The binder, an antibody Fv, covers a stretch of β-sheet and the neighbouring helical surface of a nuclear transport factor 2 family protein from Burkholderia. This patch mixes charged side chains with hydrophobic ones.

Target sequence: MVSSSDALYTRQVDTYLKALERGDVAAICALFTPDARIYSPFLGWMQPKPFFDKVDAASGQSRITPIDICVSTTGARRATGYFVYDWGLKDGSAVQFECVDVFEFDDSGLIERMVIVYDTHPVRSAVGDKYA

Starting Fv: VH: QVQLVQSGAEVKKPGASVKVSCKGSGYTFTDVYIHWVRQAPGQRLEWIGEIFVEYRSPKYNQKFKGRVTLTVDISASTAYMELSSLRSEDTAVYYCARTDSDYWDPGMDIWGQGTLVTVSS VL: DVVMTQSPLSLPVTPGEPASISCRSSQSVNPLAISRRYNWYLQKPGQSPQLLIYGLSNRASGVPDRFSGSGSGTDFTLKISRVEAEDVGVYYCMQGFLFPETFGQGTKVEIK

Predicted starting complex, target first:
């Protein structure tokens, strides 16, 4: 049985994924605390608005397909979203990759930290496999 | 009774525009995506685009290269599809259809009756 | 774009007998995600399409249990355990997991 806090966290992740698919930077940023930090493998630690402005500037139309949303077994205010990202770019091309976002929440259910983990394999096909 | 009712058939010349309406009833209009799908004579169904009604957030099949505009009038519970620079190849029946705003699950469960758009010189 | 290829394109059937329609997608995505956005539609003569199956295998409201969907990887199947006269029409598979959404070419089911 999912607790009431866990239900809140899974709802916040679901809301995030829907807003990300729409490209709605304002709706995304509304889910974060003022001092929140986002870790991106390519951009390092950033604040939400500058990060999602960069994403929006690079993006065309996207589709997100969730695989699962999981909660912490440790009692931490944490959830994960595991999904496929069909990330459309401005030039009309797209990159498909799997992504796992790890979210940590404050007491009110706002995101205070997010760590982005994704499979680089599909991205490397766009720029060539450097290990070949 | 949940339904989508579309505007009537249209005859247009090449180069013109057409705007098809899709009025919803029997459900909360803002909690859905409205999709637009067309079917040329003897052809398969072709997805044109969708709009998330609550946020007025459209997405388009790039095949239409900015010729299509999807809008909504929430106070009138009506979605619109405007297709410009019409060509004879655009002759088709145009359908609107809805999906739940939690679109992870249900497909297009309610369809309009279709609007025939004929483009001829 | 993902190309959805249906087989057969024409399917004459005898009432009471089973029918099976195959659909193949030209691209594969994460197999765990694929079932969420795969649908089947029926377009009866002179009518709009109607949803039969969503999310690979879930029957839409009011759809009889003689209809079932299944699949994995790039291969998907709609089965009708016993065809009835009301089942005539054109059946379309559709994928929505890669942008843009795309439909198969249709399978016309008709009674012999």

Every structure, and every gain, loss or tie described here, is estimated by computation rather than measured. Numbering runs sequentially along each chain and follows no antibody scheme. Binder residues are marked VH or VL, and unmarked residues belong to the target. Each mutant is compared with the parent, meaning the best design so far.

With VH S101G, in CDR-H3, predicted binding is essentially unchanged. The serine only grazes Lys18, while the glycine hydrogen bonds to it through its backbone, so the side chain seems dispensable. The starting design remains the parent.

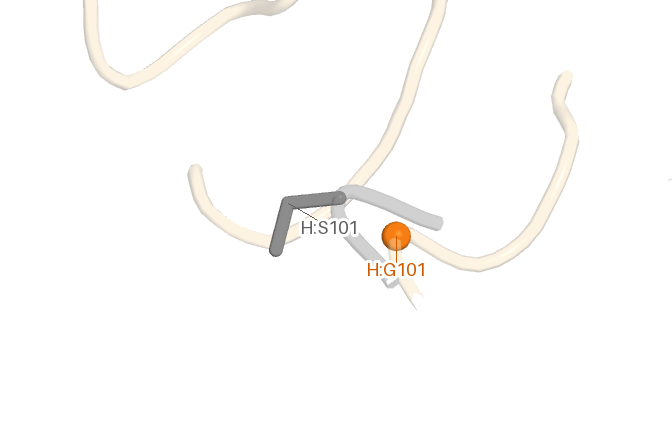
Close-up of VH S101G, with the old side chain gray and the new residue orange; target residues, blue in close-ups, are too distant to be drawn here. Only one of the repeated predictions is pictured each time, with dashes for its possible hydrogen bonds; the text goes by what most predictions agree on, which may be fewer bonds.

Pairing VH W104R with VL R36L sharply reduces predicted binding. In the parent, VH Trp104 of CDR-H3 hydrogen bonds to Asp14 and lies against Leu17, Lys18, Ile64 and Pro66, while VL Arg36 of CDR-L1 hydrogen bonds to the backbone of Pro66 and Ile67. The mutant cannot be placed reliably on the target, and either replacement could be responsible.

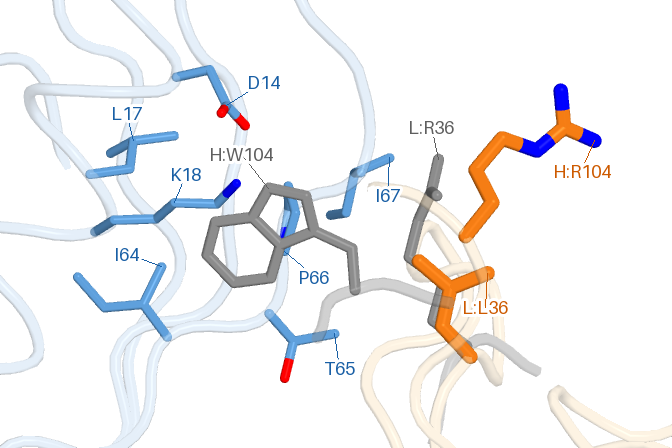
VH W104R and VL R36L laid onto the parent's pose, with target residues including Asp14, Lys18, Pro66 and Ile67.

The mutant carrying VH E50K and VL A33E underperforms in silico. In CDR-H2, a salt bridge to Arg63 gives way to two neighbouring positive charges. In CDR-L1, an alanine nestled against Thr65, Ile67 and Val84 becomes a glutamate with no lasting contact, and the pose shifts. Charge repulsion and lost packing may both contribute.

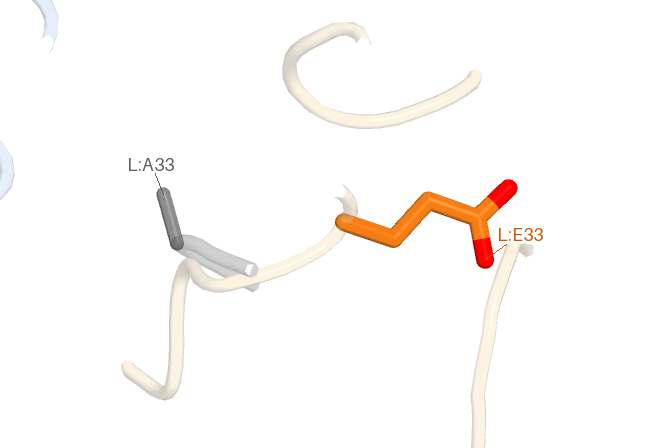
VL A33E, with the parent laid onto the new pose and no target residue near enough to draw.

When VL R36L is made alone, predicted affinity falls steeply and no dependable pose emerges. Leucine might mimic the arginine's packing against Thr65 and Pro66, but its side chain cannot donate hydrogen bonds to the target's backbone. This replacement is thus damaging even with VH Trp104 intact.

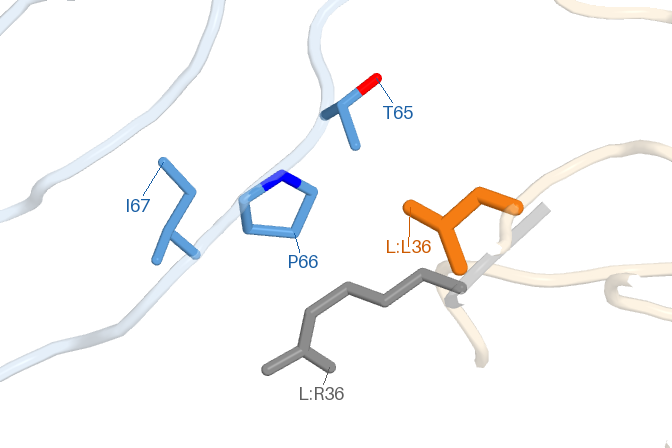
VL R36L beside Thr65, Pro66 and Ile67.

Together, VH D102E and VH W104Y are predicted to destabilize the complex severely. The aspartate only brushes Lys18, whereas the tryptophan spans helix and strand, so the likelier cause is that tyrosine cannot fill the space of the larger ring. Without a trustworthy pose or separate mutants, this remains an inference.

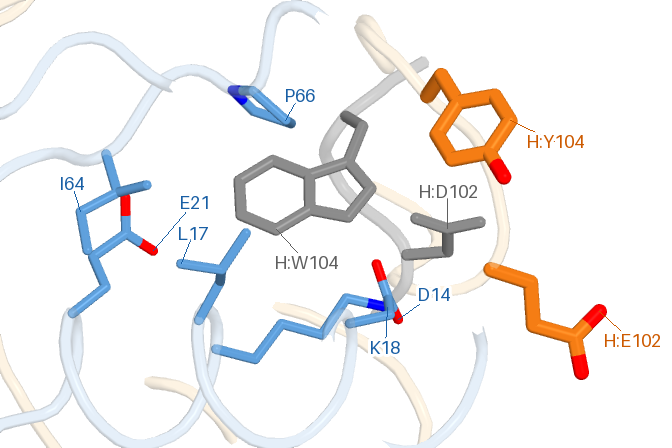
VH W104Y and VH D102E laid onto the parent's pose, with Asp14, Leu17, Lys18, Glu21, Ile64 and Pro66.

With VL N30V and VL F99N, the modelled interface deteriorates badly, leaving no reliable pose. VL Asn30 hydrogen bonds to Tyr82 and Glu98, which a valine side chain cannot do. VL Phe99, in CDR-L3, rests against Gln61 and Arg63 with a broad ring that asparagine lacks. Either loss could matter.

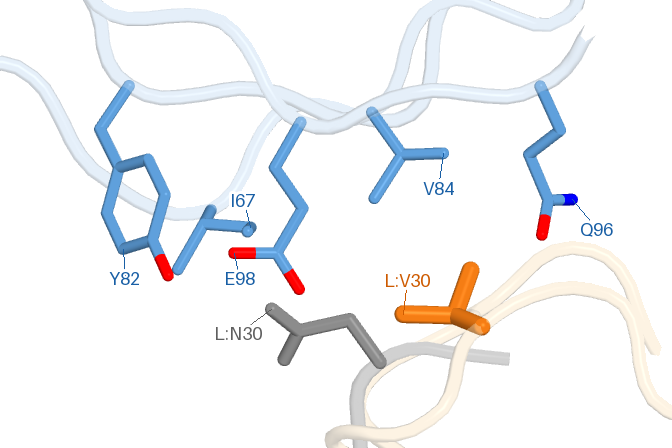
VL N30V among Ile67, Tyr82, Val84, Gln96 and Glu98.

Combining VH Y33H and VH Y55D leaves predicted affinity about level. The CDR-H1 histidine gives up only a marginal contact with Glu21. In CDR-H2, the aspartate trades packing against Arg22 for a salt bridge to it, but also sits near Asp24, whose like charge may cancel the benefit. Neither replacement is kept.

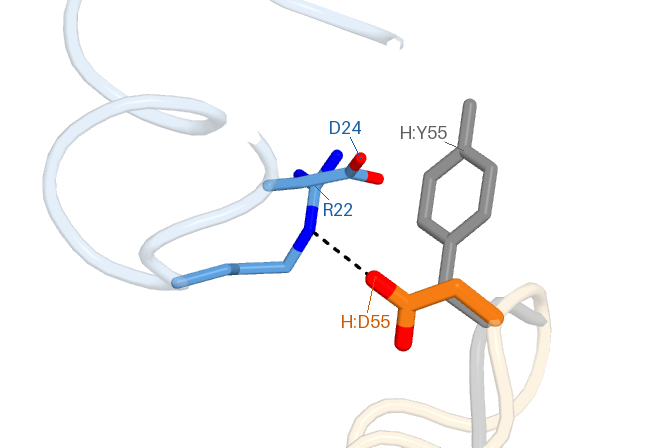
VH Y55D next to Arg22 and Asp24.

The double mutant VH W104I and VL R37D underperforms in silico by a wide margin, and its placement is uncertain. Besides the large tryptophan ring, it loses a CDR-L1 arginine that forms a salt bridge with Glu21 and hydrogen bonds to Thr65 and the Ile64 backbone. Aspartate would probably repel Glu21, though the two effects cannot be separated.

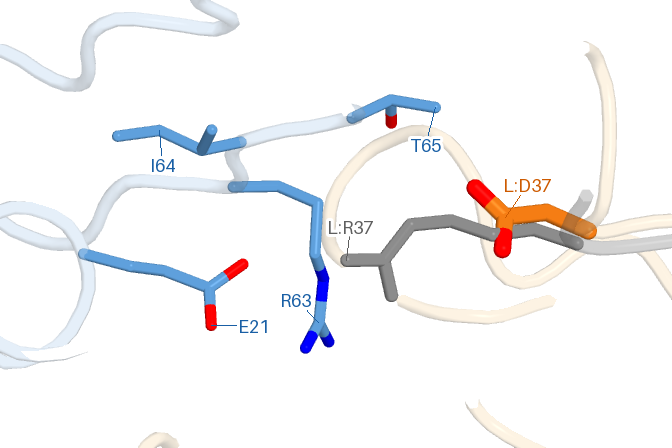
VL R37D laid onto the parent's pose, with Glu21, Arg63, Ile64 and Thr65.

VL R36W greatly reduces predicted binding and yields no convincing pose. Tryptophan offers ample surface for packing, but its rigid ring apparently cannot reproduce the way arginine reaches the backbone of Pro66 and Ile67.

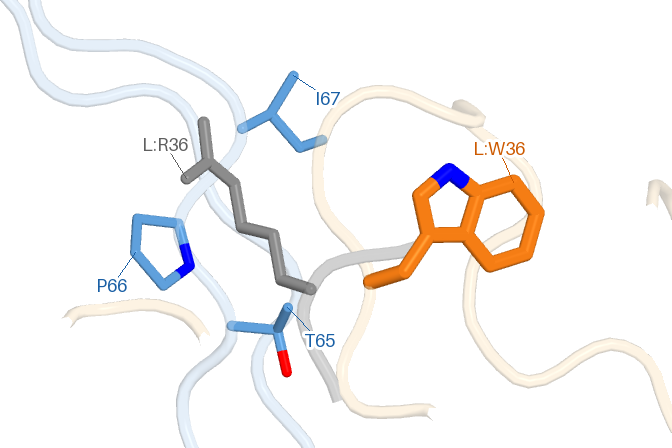
VL R36W laid onto the parent's pose, with Thr65, Pro66 and Ile67.

VH D105Y, in CDR-H3, increases predicted affinity. Neither the old nor the new residue holds a steady contact with the target, and VL Asn30 loses its hydrogen bond to Tyr82 and its packing against Glu98, so the contacts do not explain the gain. This mutant becomes the parent.

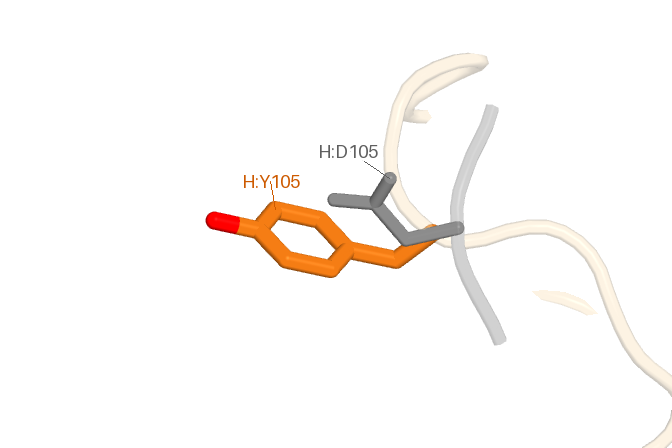
VH D105Y, with no target residue near enough to draw.

With VL V29S, the modelled interface improves. The CDR-L1 valine has no stable partner on the target, whereas serine hydrogen bonds to Gln96, and the adjacent VL Asn30 regains its packing against Glu98. A small hydroxyl group seems to suit this polar part of the sheet, despite some contacts lost elsewhere. The replacement is carried forward.

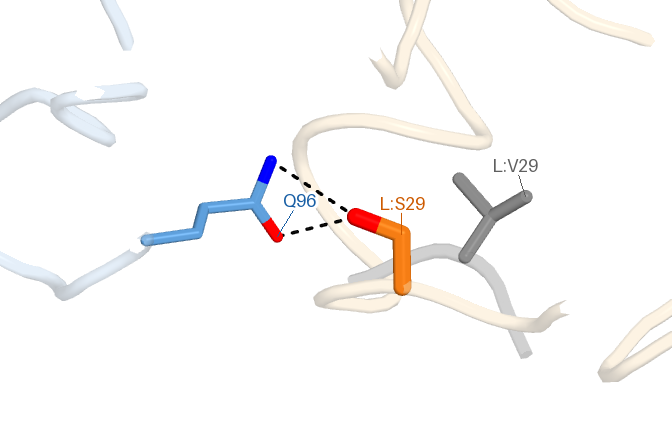
VL V29S beside Gln96.

VL R36H is predicted to destabilize the complex strongly. The arginine lies against Thr65 and Ile67 and bonds to the backbone of Pro66 and Ile67, while histidine makes no persistent contact. Together with the leucine and tryptophan results, this suggests that the position needs both length and hydrogen bond donors.

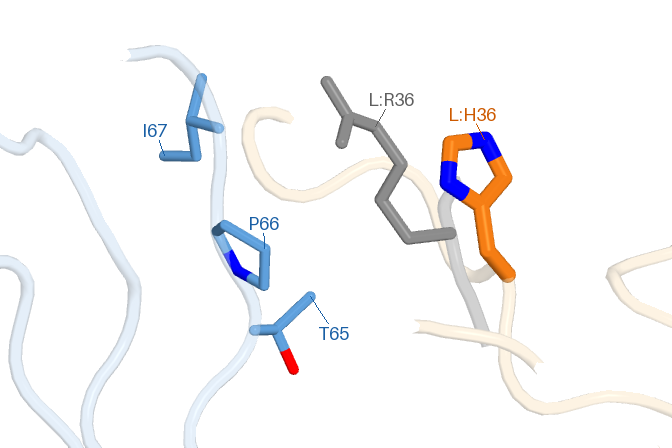
VL R36H with Thr65, Pro66 and Ile67.

Predicted affinity decreases sharply with VL F99S, and the binder has no well-defined pose. Serine could in principle keep the backbone hydrogen bond to Asp86, so the probable cause is the loss of the ring that covers Gln61 and Arg63. Even polar target residues have carbon-rich stems against which an aromatic group can lie.

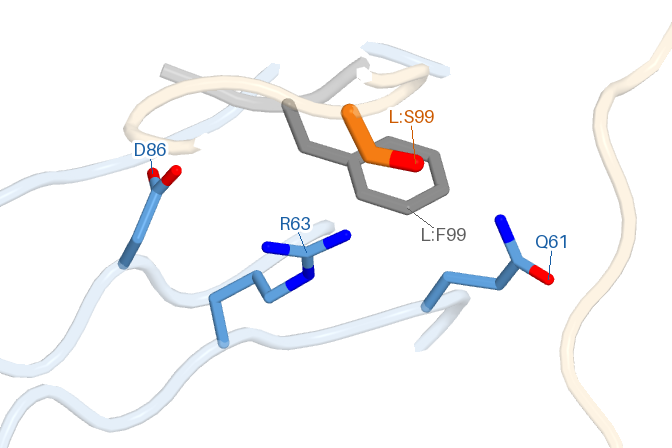
VL F99S with Gln61, Arg63 and Asp86.

VH Y33P makes little difference to predicted binding. In the current parent the tyrosine hydrogen bonds to Glu21. Proline loses that bond, while VH Tyr103 gains contact with Lys18, perhaps in compensation. The parent keeps its tyrosine.

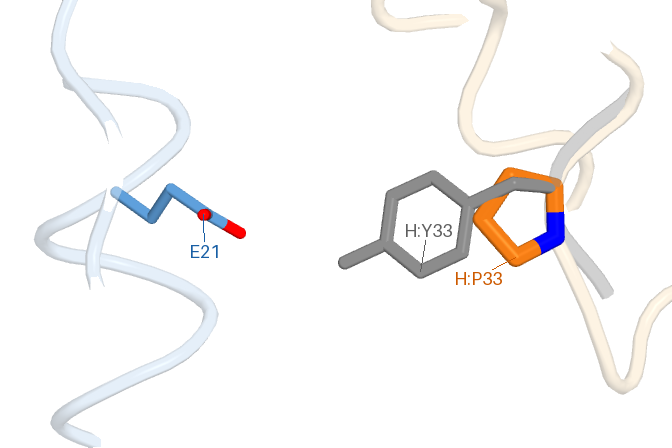
VH Y33P near Glu21.

The mutant with VH Y55L and VL G96S outperforms the parent in silico. Where the tyrosine leans on Arg22, leucine settles against Ala19 and Ala27, a plausible hydrophobic match. In CDR-L3, the glycine's glancing contact with Arg63 becomes a hydrogen bond from the serine backbone. VH Glu50 also gains a salt bridge to Arg22, although it comes near the like-charged Glu21, and hydrogen bonds to Ser62 and Asp86 are lost elsewhere. Neither replacement can take sole credit, and both pass into the new parent.

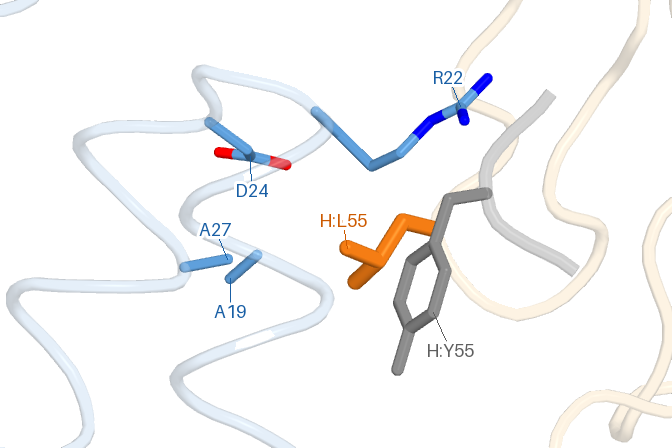
VH Y55L among Ala19, Arg22, Asp24 and Ala27.

With VH K59F and VL R37K, predicted binding is about the same. The CDR-H2 phenylalanine keeps the old lysine's contacts with Arg22 and Gln61 and adds Glu21. The new VL lysine touches Thr65 but lacks the arginine's salt bridge and hydrogen bonds, and it also avoids the close approach to Arg63. Gains and losses may balance, and the pair is not adopted.

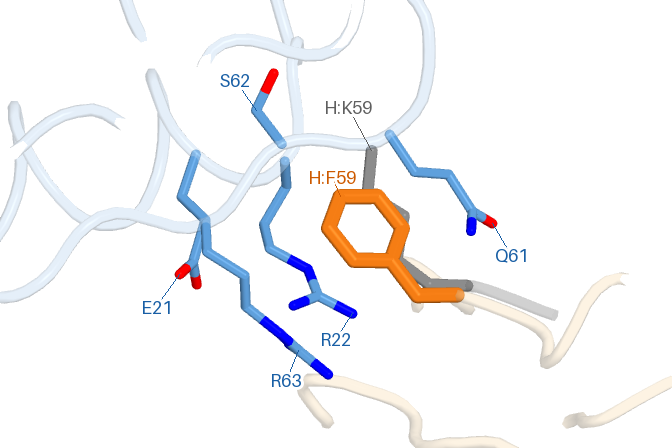
VH K59F with Glu21, Arg22, Gln61, Ser62 and Arg63.

The best design overall carries VH Y55L, VH D105Y, VL V29S and VL G96S, and it far outperforms the starting Fv in silico.

Final Fv: VH: QVQLVQSGAEVKKPGASVKVSCKGSGYTFTDVYIHWVRQAPGQRLEWIGEIFVELRSPKYNQKFKGRVTLTVDISASTAYMELSSLRSEDTAVYYCARTDSDYWYPGMDIWGQGTLVTVSS VL: DVVMTQSPLSLPVTPGEPASISCRSSQSSNPLAISRRYNWYLQKPGQSPQLLIYGLSNRASGVPDRFSGSGSGTDFTLKISRVEAEDVGVYYCMQSFLFPETFGQGTKVEIK

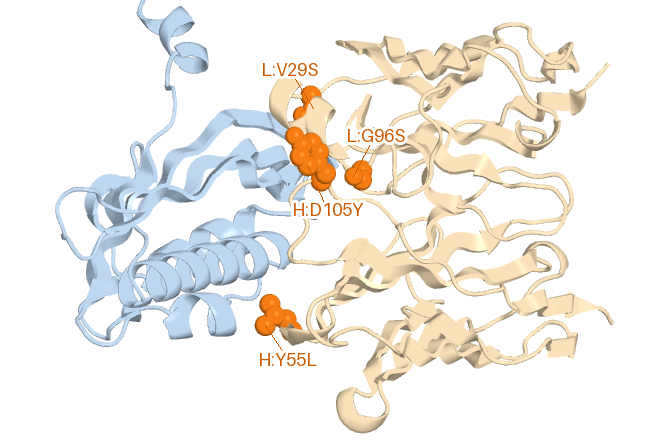
The whole final complex, with the target pale blue, the binder pale orange and the side chains that differ from the start as orange spheres.

The predictions favor a binder that grips the target's strands with its VL loops. The clearest requirements are arginine at VL 36, reaching the backbone of Pro66 and Ile67, and a large ring such as phenylalanine at VL 99, covering Gln61 and Arg63. A small polar residue is preferred to valine at VL 29, where serine bonds to Gln96 or, in the final model, Asp86. Tyrosine is preferred to aspartate at VH 105, for reasons the contacts do not show.

Evidence from paired replacements is less direct. It supports keeping the bulky VH Trp104, which in the final model lies along Pro66 to Ile69, and the acidic VH Glu50, which pairs with Arg22 and Arg63. It also supports the hydrogen bonding VL Asn30, the small VL Ala33, a positive charge at VL 37, and VH Leu55 together with VL Ser96. VH 33 and VH 101 appear more tolerant.

The changes to avoid, by these predictions, are exchanging VL Arg36 for a hydrophobic or ring-shaped side chain, shrinking VL Phe99 and probably VH Trp104, and reversing the charges that pair with Glu21 and Arg63.